How does a small protein hold on to a surface that is greasy in one spot and strongly acidic in the next? Oily side chains want oily partners and no water between them. Carboxylates want positive charge, or water. A binder that serves only one of these needs leaves the other unpaid, and a charge buried against grease costs more than it returns.

The surface belongs to the cyanophage baseplate Pam3 plug gp18 domain-containing protein from Lachnospiraceae bacterium oral taxon 500. The binder is a minibinder of 74 residues: a helix, a loop, a strand, another loop and a second helix. Structures and outcomes here are all computed, not measured: each verdict on binding reflects how a structure prediction model rates that variant's interface.

Target sequence: MKEIELEEKQREEISYLPFPKGKIPCEAEFDYQGQSFLLVFFYNEAYDFFTADLYRLENMEKKPVKLGEKIVLNQRLFEIETELDRSLPVIVPAAFFEERKAANWESMGNGVELVVIE
Starting binder sequence: QREAAARLRAKVAAAAKAASELALNGGRAALIRVVVDLDDPRPAPLADPLRIIRKYRAELAERRRLRRRRRRRQ

Structure prediction before any mutation:
Amino acid sequence: MKEIELEEKQREEISYLPFPKGKIPCEAEFDYQGQSFLLVFFYNEAYDFFTADLYRLENMEKKPVKLGEKIVLNQRLFEIETELDRSLPVIVPAAFFEERKAANWESMGNGVELVVIE
Amino acid sequence: QREAAARLRAKVAAAAKAASELALNGGRAALIRVVVDLDDPRPAPLADPLRIIRKYRAELAERRRLRRRRRRRQ
């Protein structure tokens, strides 16, 4: 335990998912708030964007939550307004280093990351 | 200034590469955690990502509070 945490009042901790664009289409399992999820990523070469499918993993079953979600800069993925008591992951593609206009092949992993908000 | 942004970018890129190698092996993806210096004036055009993050953090905190109140009444 270091005392430096008490001096981080002007700092923000940010968490994000790895995005191996060179291996897409691919799958990634991850835990969010004690629940297991599966993301499947795809790339649309014709229009230069990515999509993601989200599944909840329960008792060896994959239960679809939302499929074919386009990854759009600054727009939360898998936002479902009727989901009042479900703990869906909050994932937002965000740009940290320079102004970006889109989440596309050039920008993903190069200034734009899939931020996970807890 | 620009050096701070470059260092952050390098940290993010290195962490992303390491995490991507884990995901490629069919394992669970681990979140990559970085610390962003809020006093850096260069992120002003990028300040929107921090506002977005704070917005959703506040929404999650509110949902957690409502869930605890419902559990207490159950």
């Amino acid at each position: 335990m270091k005392e430096i945490e008490l001096e981080e009042k002007q700092r923000e901790e940010i968490s994000y998912l790895p995005f191996p664009k060179g291996k897409i289409p691919c799958e990634a399992e991850f835990d969010y708030q004690g629940q297991s999820f599966l993301l499947v990523f795809f790339y649309n070469e014709a229009y230069d964007f990515f999509t993601a499918d989200l599944y909840r993993l329960e008792n060896m079953e994959k239960k679809p939550v939302k499929l074919g979600e386009k990854i759009v800069l600054n727009q939360r993925l898998f936002e479902i307004e009727t989901e009042l008591d479900r703990s869906l992951p909050v994932i937002v593609p965000a740009a940290f280093f320079e102004e970006r206009k889109a989440a596309n092949w050039e920008s993903m992993g190069n200034g734009v990351e899939l931020v996970v908000i807890e | 200034q620009r050096e701070a942004a470059a260092r952050l970018r390098a940290k993010v890129a290195a962490a992303a590469k390491a995490a991507s190698e884990l995901a490629l092996n069919g394992g669970r993806a681990a979140l990559i955690r970085v610390v962003v210096d809020l006093d850096d004036p260069r992120p002003a055009p990028l300040a929107d990502p921090l506002r977005i993050i704070r917005k959703y953090r506040a929404e999650l905190a509110e949902r957690r509070r409502l869930r605890r109140r419902r559990r207490r009444r159950q």

On the target, I14, V92, V115 and I117 offer grease, as do F96 and F97 in a loop. Acids sit close by: E12, E13, E98 and E99. There is some positive charge too, at K9, R11 and R76. The model finds no dependable placement for the starting binder, so its contacts cannot be listed. Each variant below is built on the running best, which at first is this starting design.

Q: Take R9F in the binder's first helix plus R28N in the loop before its strand. One change swaps a positive charge for an aromatic ring, the other swaps it for a small polar group. With no reliable contacts for either arginine, what should happen?

A: The variant is predicted to bind about as well as the start, so the running best stays put. There is still no trustworthy placement, and the contacts cannot say why.

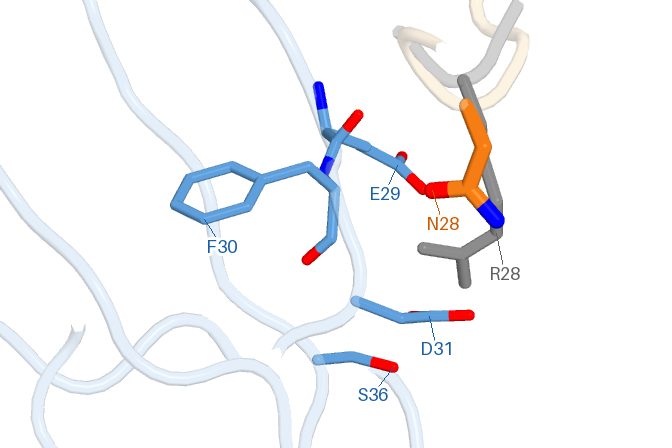
The change R28N, with the old side chain in gray, the new one in orange and the target's E29, F30, D31 and S36 in blue. Dashes in these pictures mark polar contacts in a single prediction; the text counts only contacts that most of the models share.

Q: Now A16T, in the first helix, plus A30N, in the loop leading to the strand. Both alanines are small and greasy, both replacements are polar, and the old contacts are again unknown. Does polarity pay here?

A: This variant is predicted to bind better, and it becomes the running best. T16 now hydrogen-bonds to the target's Y16 and E113 and rests against Y16, while N30 only grazes Y16 and P18. The likely reason is that threonine's hydroxyl suits these polar partners, though the two changes were not tested apart.

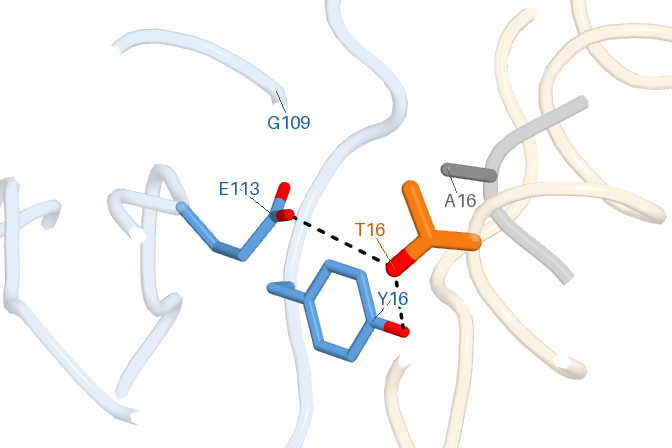
The change A16T, shown with the target's Y16, G109 and E113.

Q: Move to the second helix, with D48R plus I52M. D48 has no lasting contact with the target, and I52 sits against the target's N74. What do a reversed charge and a longer, more flexible greasy chain do?

A: The pair is expected to help, and it is carried forward as the running best. R48 now lies along N74, and M52 reaches both N74 and V92. Methionine's extra reach toward a greasy valine is a plausible cause. The arginine may contribute as well, since it removes an acid from a neighborhood rich in acids.

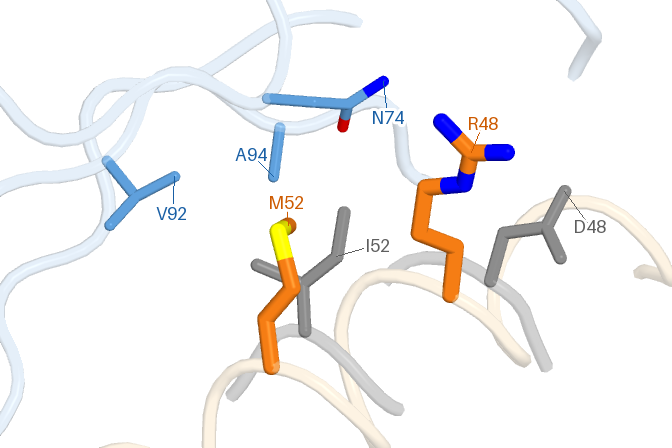
The changes I52M and D48R, shown with the target's N74, V92 and A94.

Q: What if the second helix is trimmed, with M52A plus Y56T? M52 covers N74 and V92. Y56, one turn further on, touches the target's R76, V90, V92 and I117.

A: The variant is computed to be strongly unfavorable, and the running best is kept. A52 merely brushes I117, and T56 holds on to V90 and I117 but loses R76 and V92. Two large side chains have become small ones, which probably leaves the target's greasy patch poorly covered. How the loss divides between them is unknown.

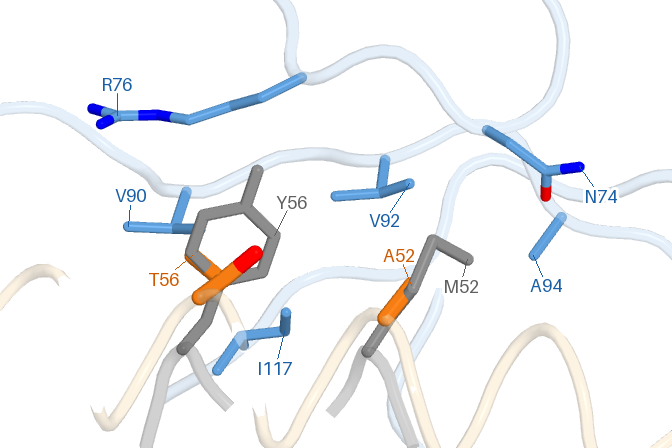
The changes Y56T and M52A, shown with the target's N74, R76, V90, V92, A94 and I117.

Q: Consider L24R in the loop after the first helix, plus V36K in the middle of the strand. L24 rests on the target's P20. V36 pairs with E12, backbone to backbone. Could two new positive charges profit from this acidic target?

A: They are predicted to bind much more weakly, so neither is kept. The backbone pairing at position 36 survives, but K36 gains no salt bridge with E12. R24 ends up against the target's K23, and placing positive beside positive may be part of the cost.

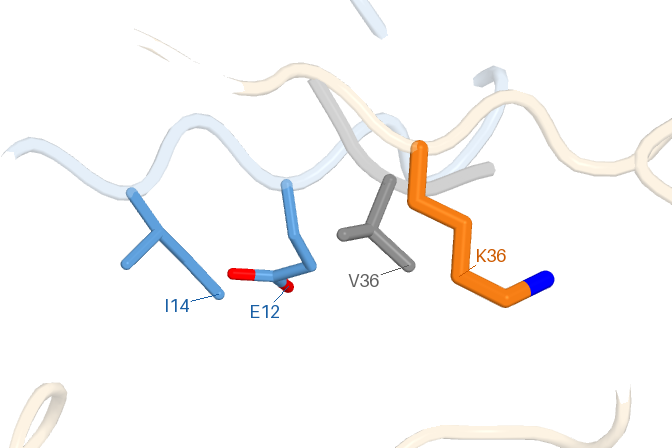
The change V36K, shown with the target's E12 and I14.

Q: Next comes a single change, L60R, in the second helix. L60 nestles against the target's V90, I117 and E118. With a glutamate so near, is arginine a fair trade for leucine?

A: It is predicted to bind worse, and L60 stays. R60 does make a hydrogen bond to the backbone of E118, but it gives up the contacts with V90 and I117. The inference is that this spot is more greasy than acidic, and one hydrogen bond does not repay the lost oily contact.

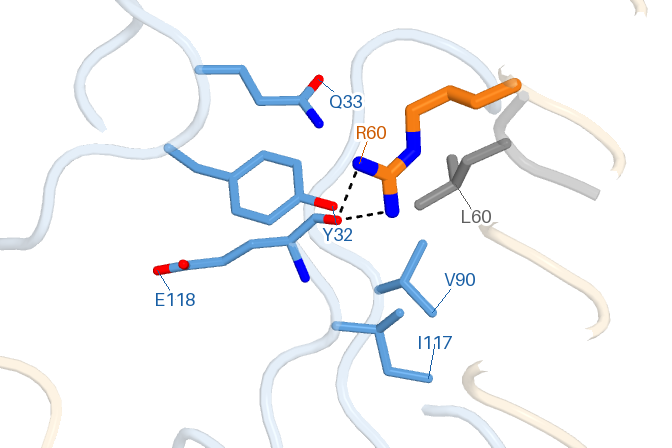
The change L60R, shown with the target's Y32, Q33, V90, I117 and E118.

Q: Try L8V in the first helix plus P43G in the loop before the second helix. L8 touches the target's F96 and F97, and P43 touches F97. Both replacements are smaller. Is there slack to spare?

A: Apparently not, for the variant is expected to hurt and the running best is unchanged. Neither V8 nor G43 keeps a lasting contact with the target. The shorter side chains probably fail to reach the phenylalanines, though the pair does not show which loss matters more.

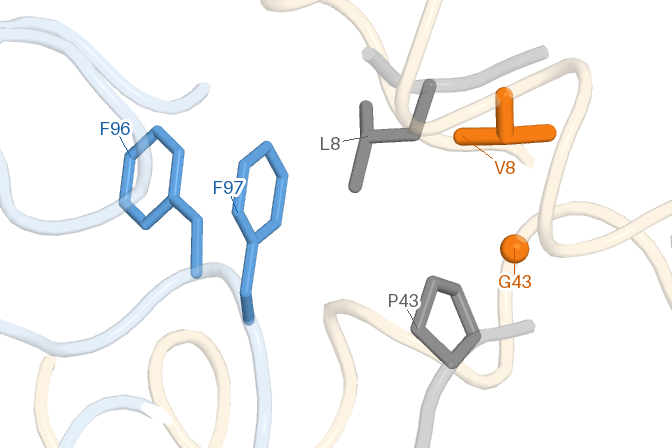
The changes L8V and P43G, shown with the target's F96 and F97.

Q: How about K11R, alone in the first helix? K11 has no lasting contact with the target, and the change preserves its positive charge.

A: Little moves: the variant is predicted to bind about as well as before, and the running best is retained. R11 finds no partner on the target either. A like-for-like charge at a position outside the interface would be expected to matter little.

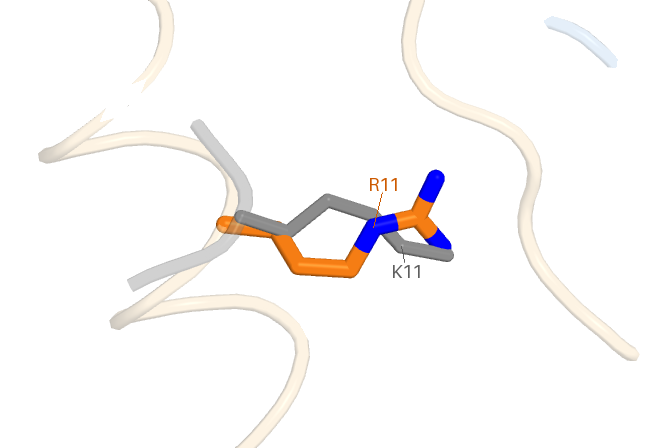
The change K11R, with no target residue close enough to be drawn.

Q: Look at R9L in the first helix plus G27L in the loop before the strand. R9 lies against the target's F97 and forms a salt bridge with E98. G27 pairs with E29 through its backbone. What happens when both become leucine?

A: The result is predicted to bind far more weakly, and both originals stay. The model no longer finds a dependable placement, so there are no new contacts to read. Leucine cannot replace R9's charge opposite E98, which is one likely cause, but bulk at the glycine could be another.

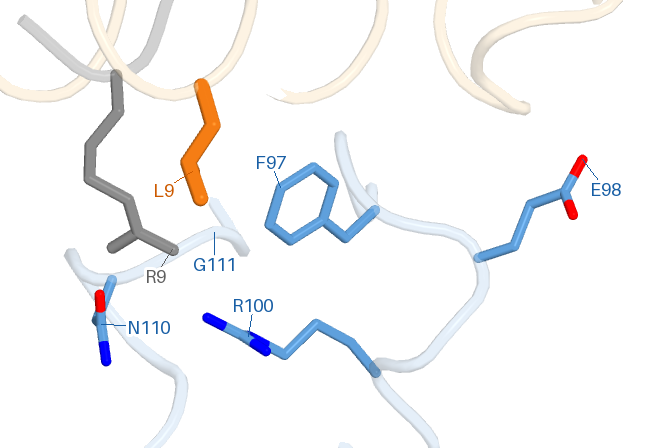
The change R9L, shown with the target's F97, E98, R100, N110 and G111.

Q: Return to position 56 for Y56F, on its own. Y56 touches the target's R76, V90, V92 and I117. Phenylalanine keeps the ring and drops only the hydroxyl. Is the ring enough?

A: On this computation it is not: the change is strongly unfavorable, and the tyrosine remains. Yet F56 touches the same four target residues, so its contacts do not explain the drop. Since the hydroxyl is all that was removed, its polarity presumably matters here, by a route the contacts do not reveal.

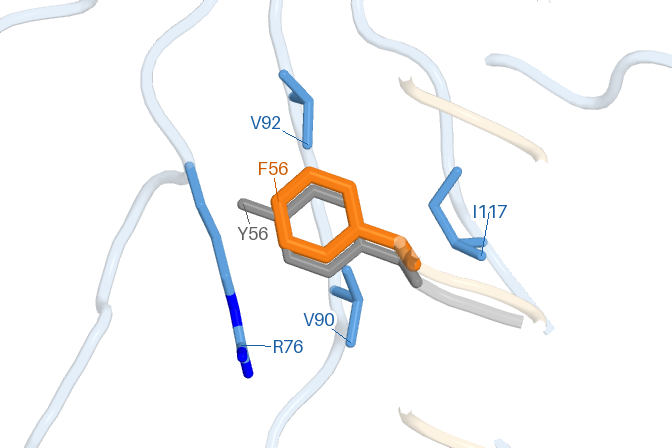
The change Y56F, shown with the target's R76, V90, V92 and I117.

Q: Now reverse two charges, with R28E in the loop before the strand and R67E near the end of the second helix. R28 forms salt bridges with the target's E29 and D31, while R67 lightly brushes S87.

A: The pair is predicted to bind more weakly, and it is set aside. E28 now sits near D31, negative beside negative, and that repulsion is the most readable reason. E67 has only a faint contact with the target's R86, and its share of the outcome cannot be separated.

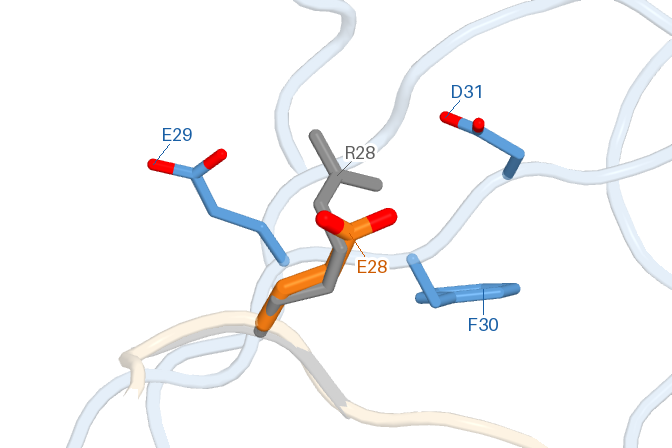
The change R28E, shown with the target's E29, F30 and D31.

Q: Enlarge two residues of the second helix, with L50F plus Y56W. L50 leans on the target's E12, and Y56 has its usual four neighbors: R76, V90, V92 and I117. Does more aromatic surface bring more binding?

A: The model sees no real difference, so the running best stands. F50 touches E12, I14 and F96, while W56 keeps R76, V90 and I117 but loses V92. Tryptophan, like tyrosine, combines an aromatic ring with a polar group, which may be why it is tolerated. A gain from F50 could also be hiding a loss at 56.

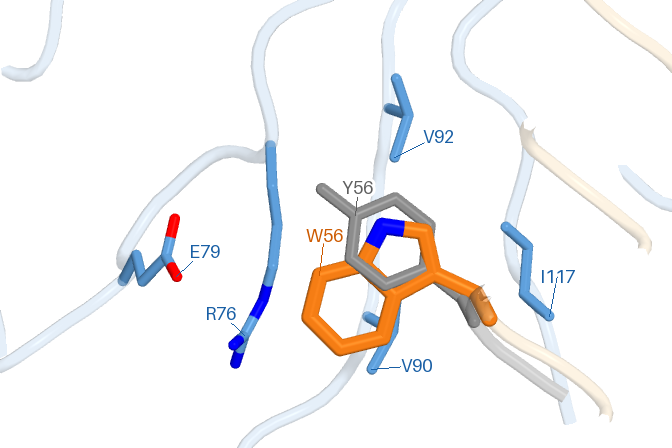
The change Y56W, shown with the target's R76, E79, V90, V92 and I117.

Q: Consider R28I in the loop before the strand plus P43M in the loop after it. R28 bridges to the target's E29 and D31, and P43 rests on F97. Can grease stand in for charge at 28, and a flexible chain for a rigid one at 43?

A: The variant is expected to hurt badly, and the running best is kept. I28 only skims E29, and M43 has no lasting contact. Isoleucine carries no charge to answer the two acids, which probably accounts for some of the loss, while the loss of P43's contact may add to it.

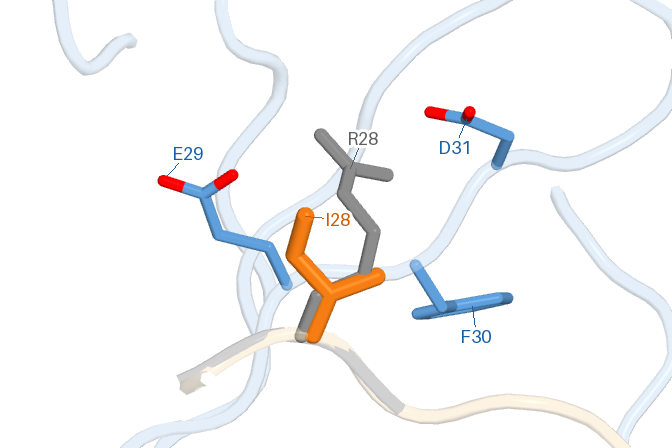
The change R28I, shown with the target's E29, F30 and D31.

Q: Place two tyrosines on the strand, V35Y plus D37Y. V35 rests against the target's R11, and D37 makes only light contact with Q10 and R11. Will larger side chains grip better?

A: They are predicted to bind worse, and the strand stays as it was. That is striking, because Y35 now touches R11 and E13 and hydrogen-bonds to E13, while Y37 rests on R11. One possible reason is that the second change removes a negative charge from beside a positive one.

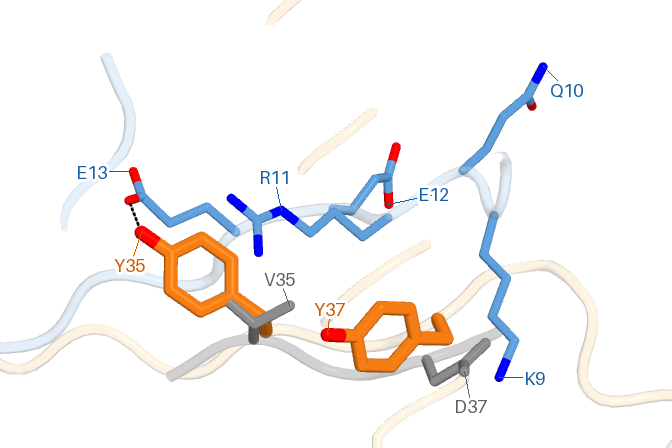
The changes V35Y and D37Y, shown with the target's K9, Q10, R11, E12 and E13.

Q: Take V34L on the strand plus P49L in the second helix. V34 pairs with the target's I14 through its backbone and touches Y16 with its side chain. P49 sits against A94. What does a little more grease do at each?

A: This pair is computed to be favorable, and it becomes the running best. L34 keeps the backbone pairing and now meets F96, while L49 touches I14, F96 and V115. Leucine offers more oily surface than either old residue, a likely benefit beside such neighbors, though the credit belongs to the pair.

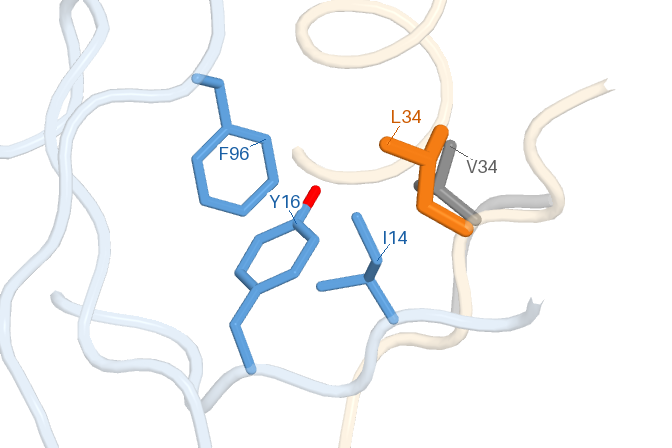
The change V34L, shown with the target's I14, Y16 and F96.

Q: Go back to position 8 in the first helix for L8I, a single change. L8 touches the target's F97. Isoleucine has the same number of atoms, differently branched. Can shape alone matter?

A: It is predicted to bind more tightly, and I8 joins the running best. The new side chain touches both F96 and F97. With size and greasiness almost unchanged, a better fit of shape against the two rings is the natural inference.

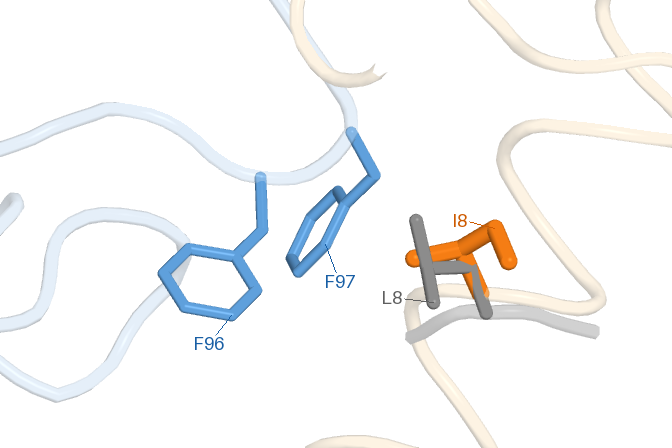
The change L8I, shown with the target's F96 and F97.

Q: Next, V36M in the strand plus L46Q at the start of the second helix. V36 pairs with the target's E12 through its backbone and touches I14. L46 lightly grazes I14 and F96.

A: The variant is predicted to bind much worse, and it is dropped. M36 keeps both of V36's contacts, and Q46 even gains a hydrogen bond to the backbone of F96. Putting a polar side chain among greasy neighbors may cost something, but the contacts do not account for so large a fall.

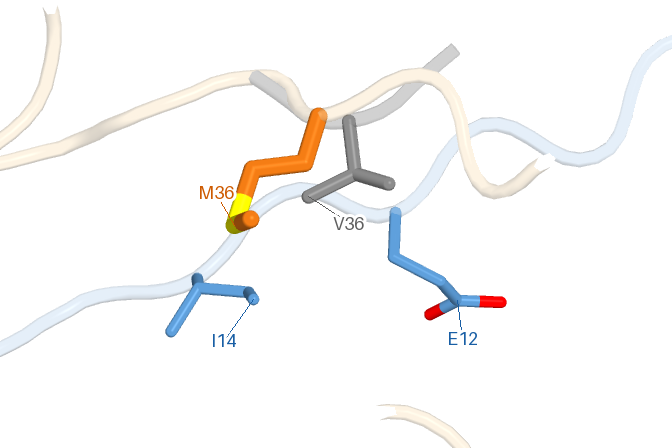
The change V36M, shown with the target's E12 and I14.

Q: Finally V35T, alone on the strand. V35 rests against the target's R11. Threonine is close to valine in size but carries a hydroxyl.

A: The two are predicted to bind about equally well, so V35 stays. T35 touches R11 just as valine did. With size and contact preserved, the added polarity seems to make little difference here.

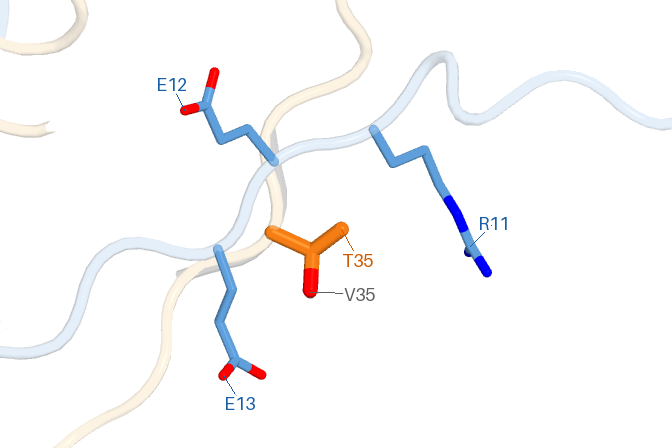
The change V35T, shown with the target's R11, E12 and E13.

The overall best is therefore the design that took in L8I, with A16T, A30N, V34L, D48R, P49L and I52M already in place. It is predicted to bind far better than the start, and the model now places it with confidence.

Final binder sequence: QREAAARIRAKVAAATKAASELALNGGRANLIRLVVDLDDPRPAPLARLLRMIRKYRAELAERRRLRRRRRRRQ

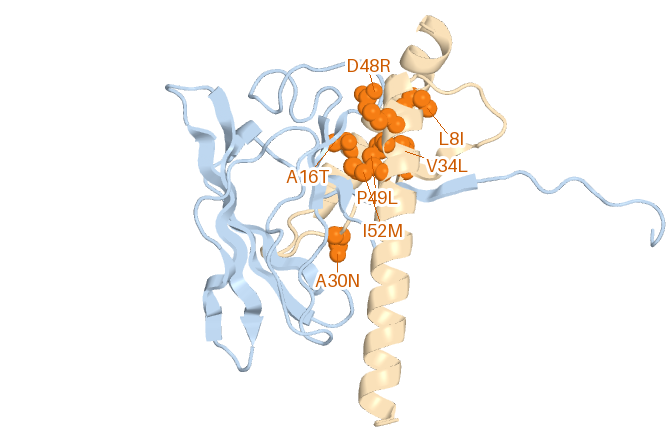
The whole final complex, with the target in pale blue, the binder in pale orange and the side chains that differ from the start as orange spheres.

What, then, does this target want from a binder? The predictions favor a strand, residues 32 to 38, that pairs through its backbone with the target's residues 10 to 16, flanked by two helices that supply grease. Position 8 wants a greasy side chain long enough to reach F96 and F97: isoleucine does best, and valine fell short in a pair. Leucines at 34 and 49 are favored together. L60 should stay greasy, since arginine alone costs binding there. Position 56 asks for an aromatic ring with a polar group: phenylalanine fails alone, threonine fails in a pair, and tryptophan holds level, though only alongside L50F.

Charge belongs at the edges, opposite its partner. R28 faces E29 and D31, and both replacements lost ground, each in company. R9 faces E98, and in the final model R48 faces E99 while R54 and R57 face E12. D37 pairs with K9. Positions 11 and 35 tolerate conservative swaps.

The predictions advise against negative charge near E29 and D31, positive charge in the greasy patch, and small side chains where large ones cover it. They also counsel caution at G27, P43 and V36, where every change tried came in a losing pair. Above all, an added contact is not always a gain: several variants made new hydrogen bonds and were still predicted to bind worse.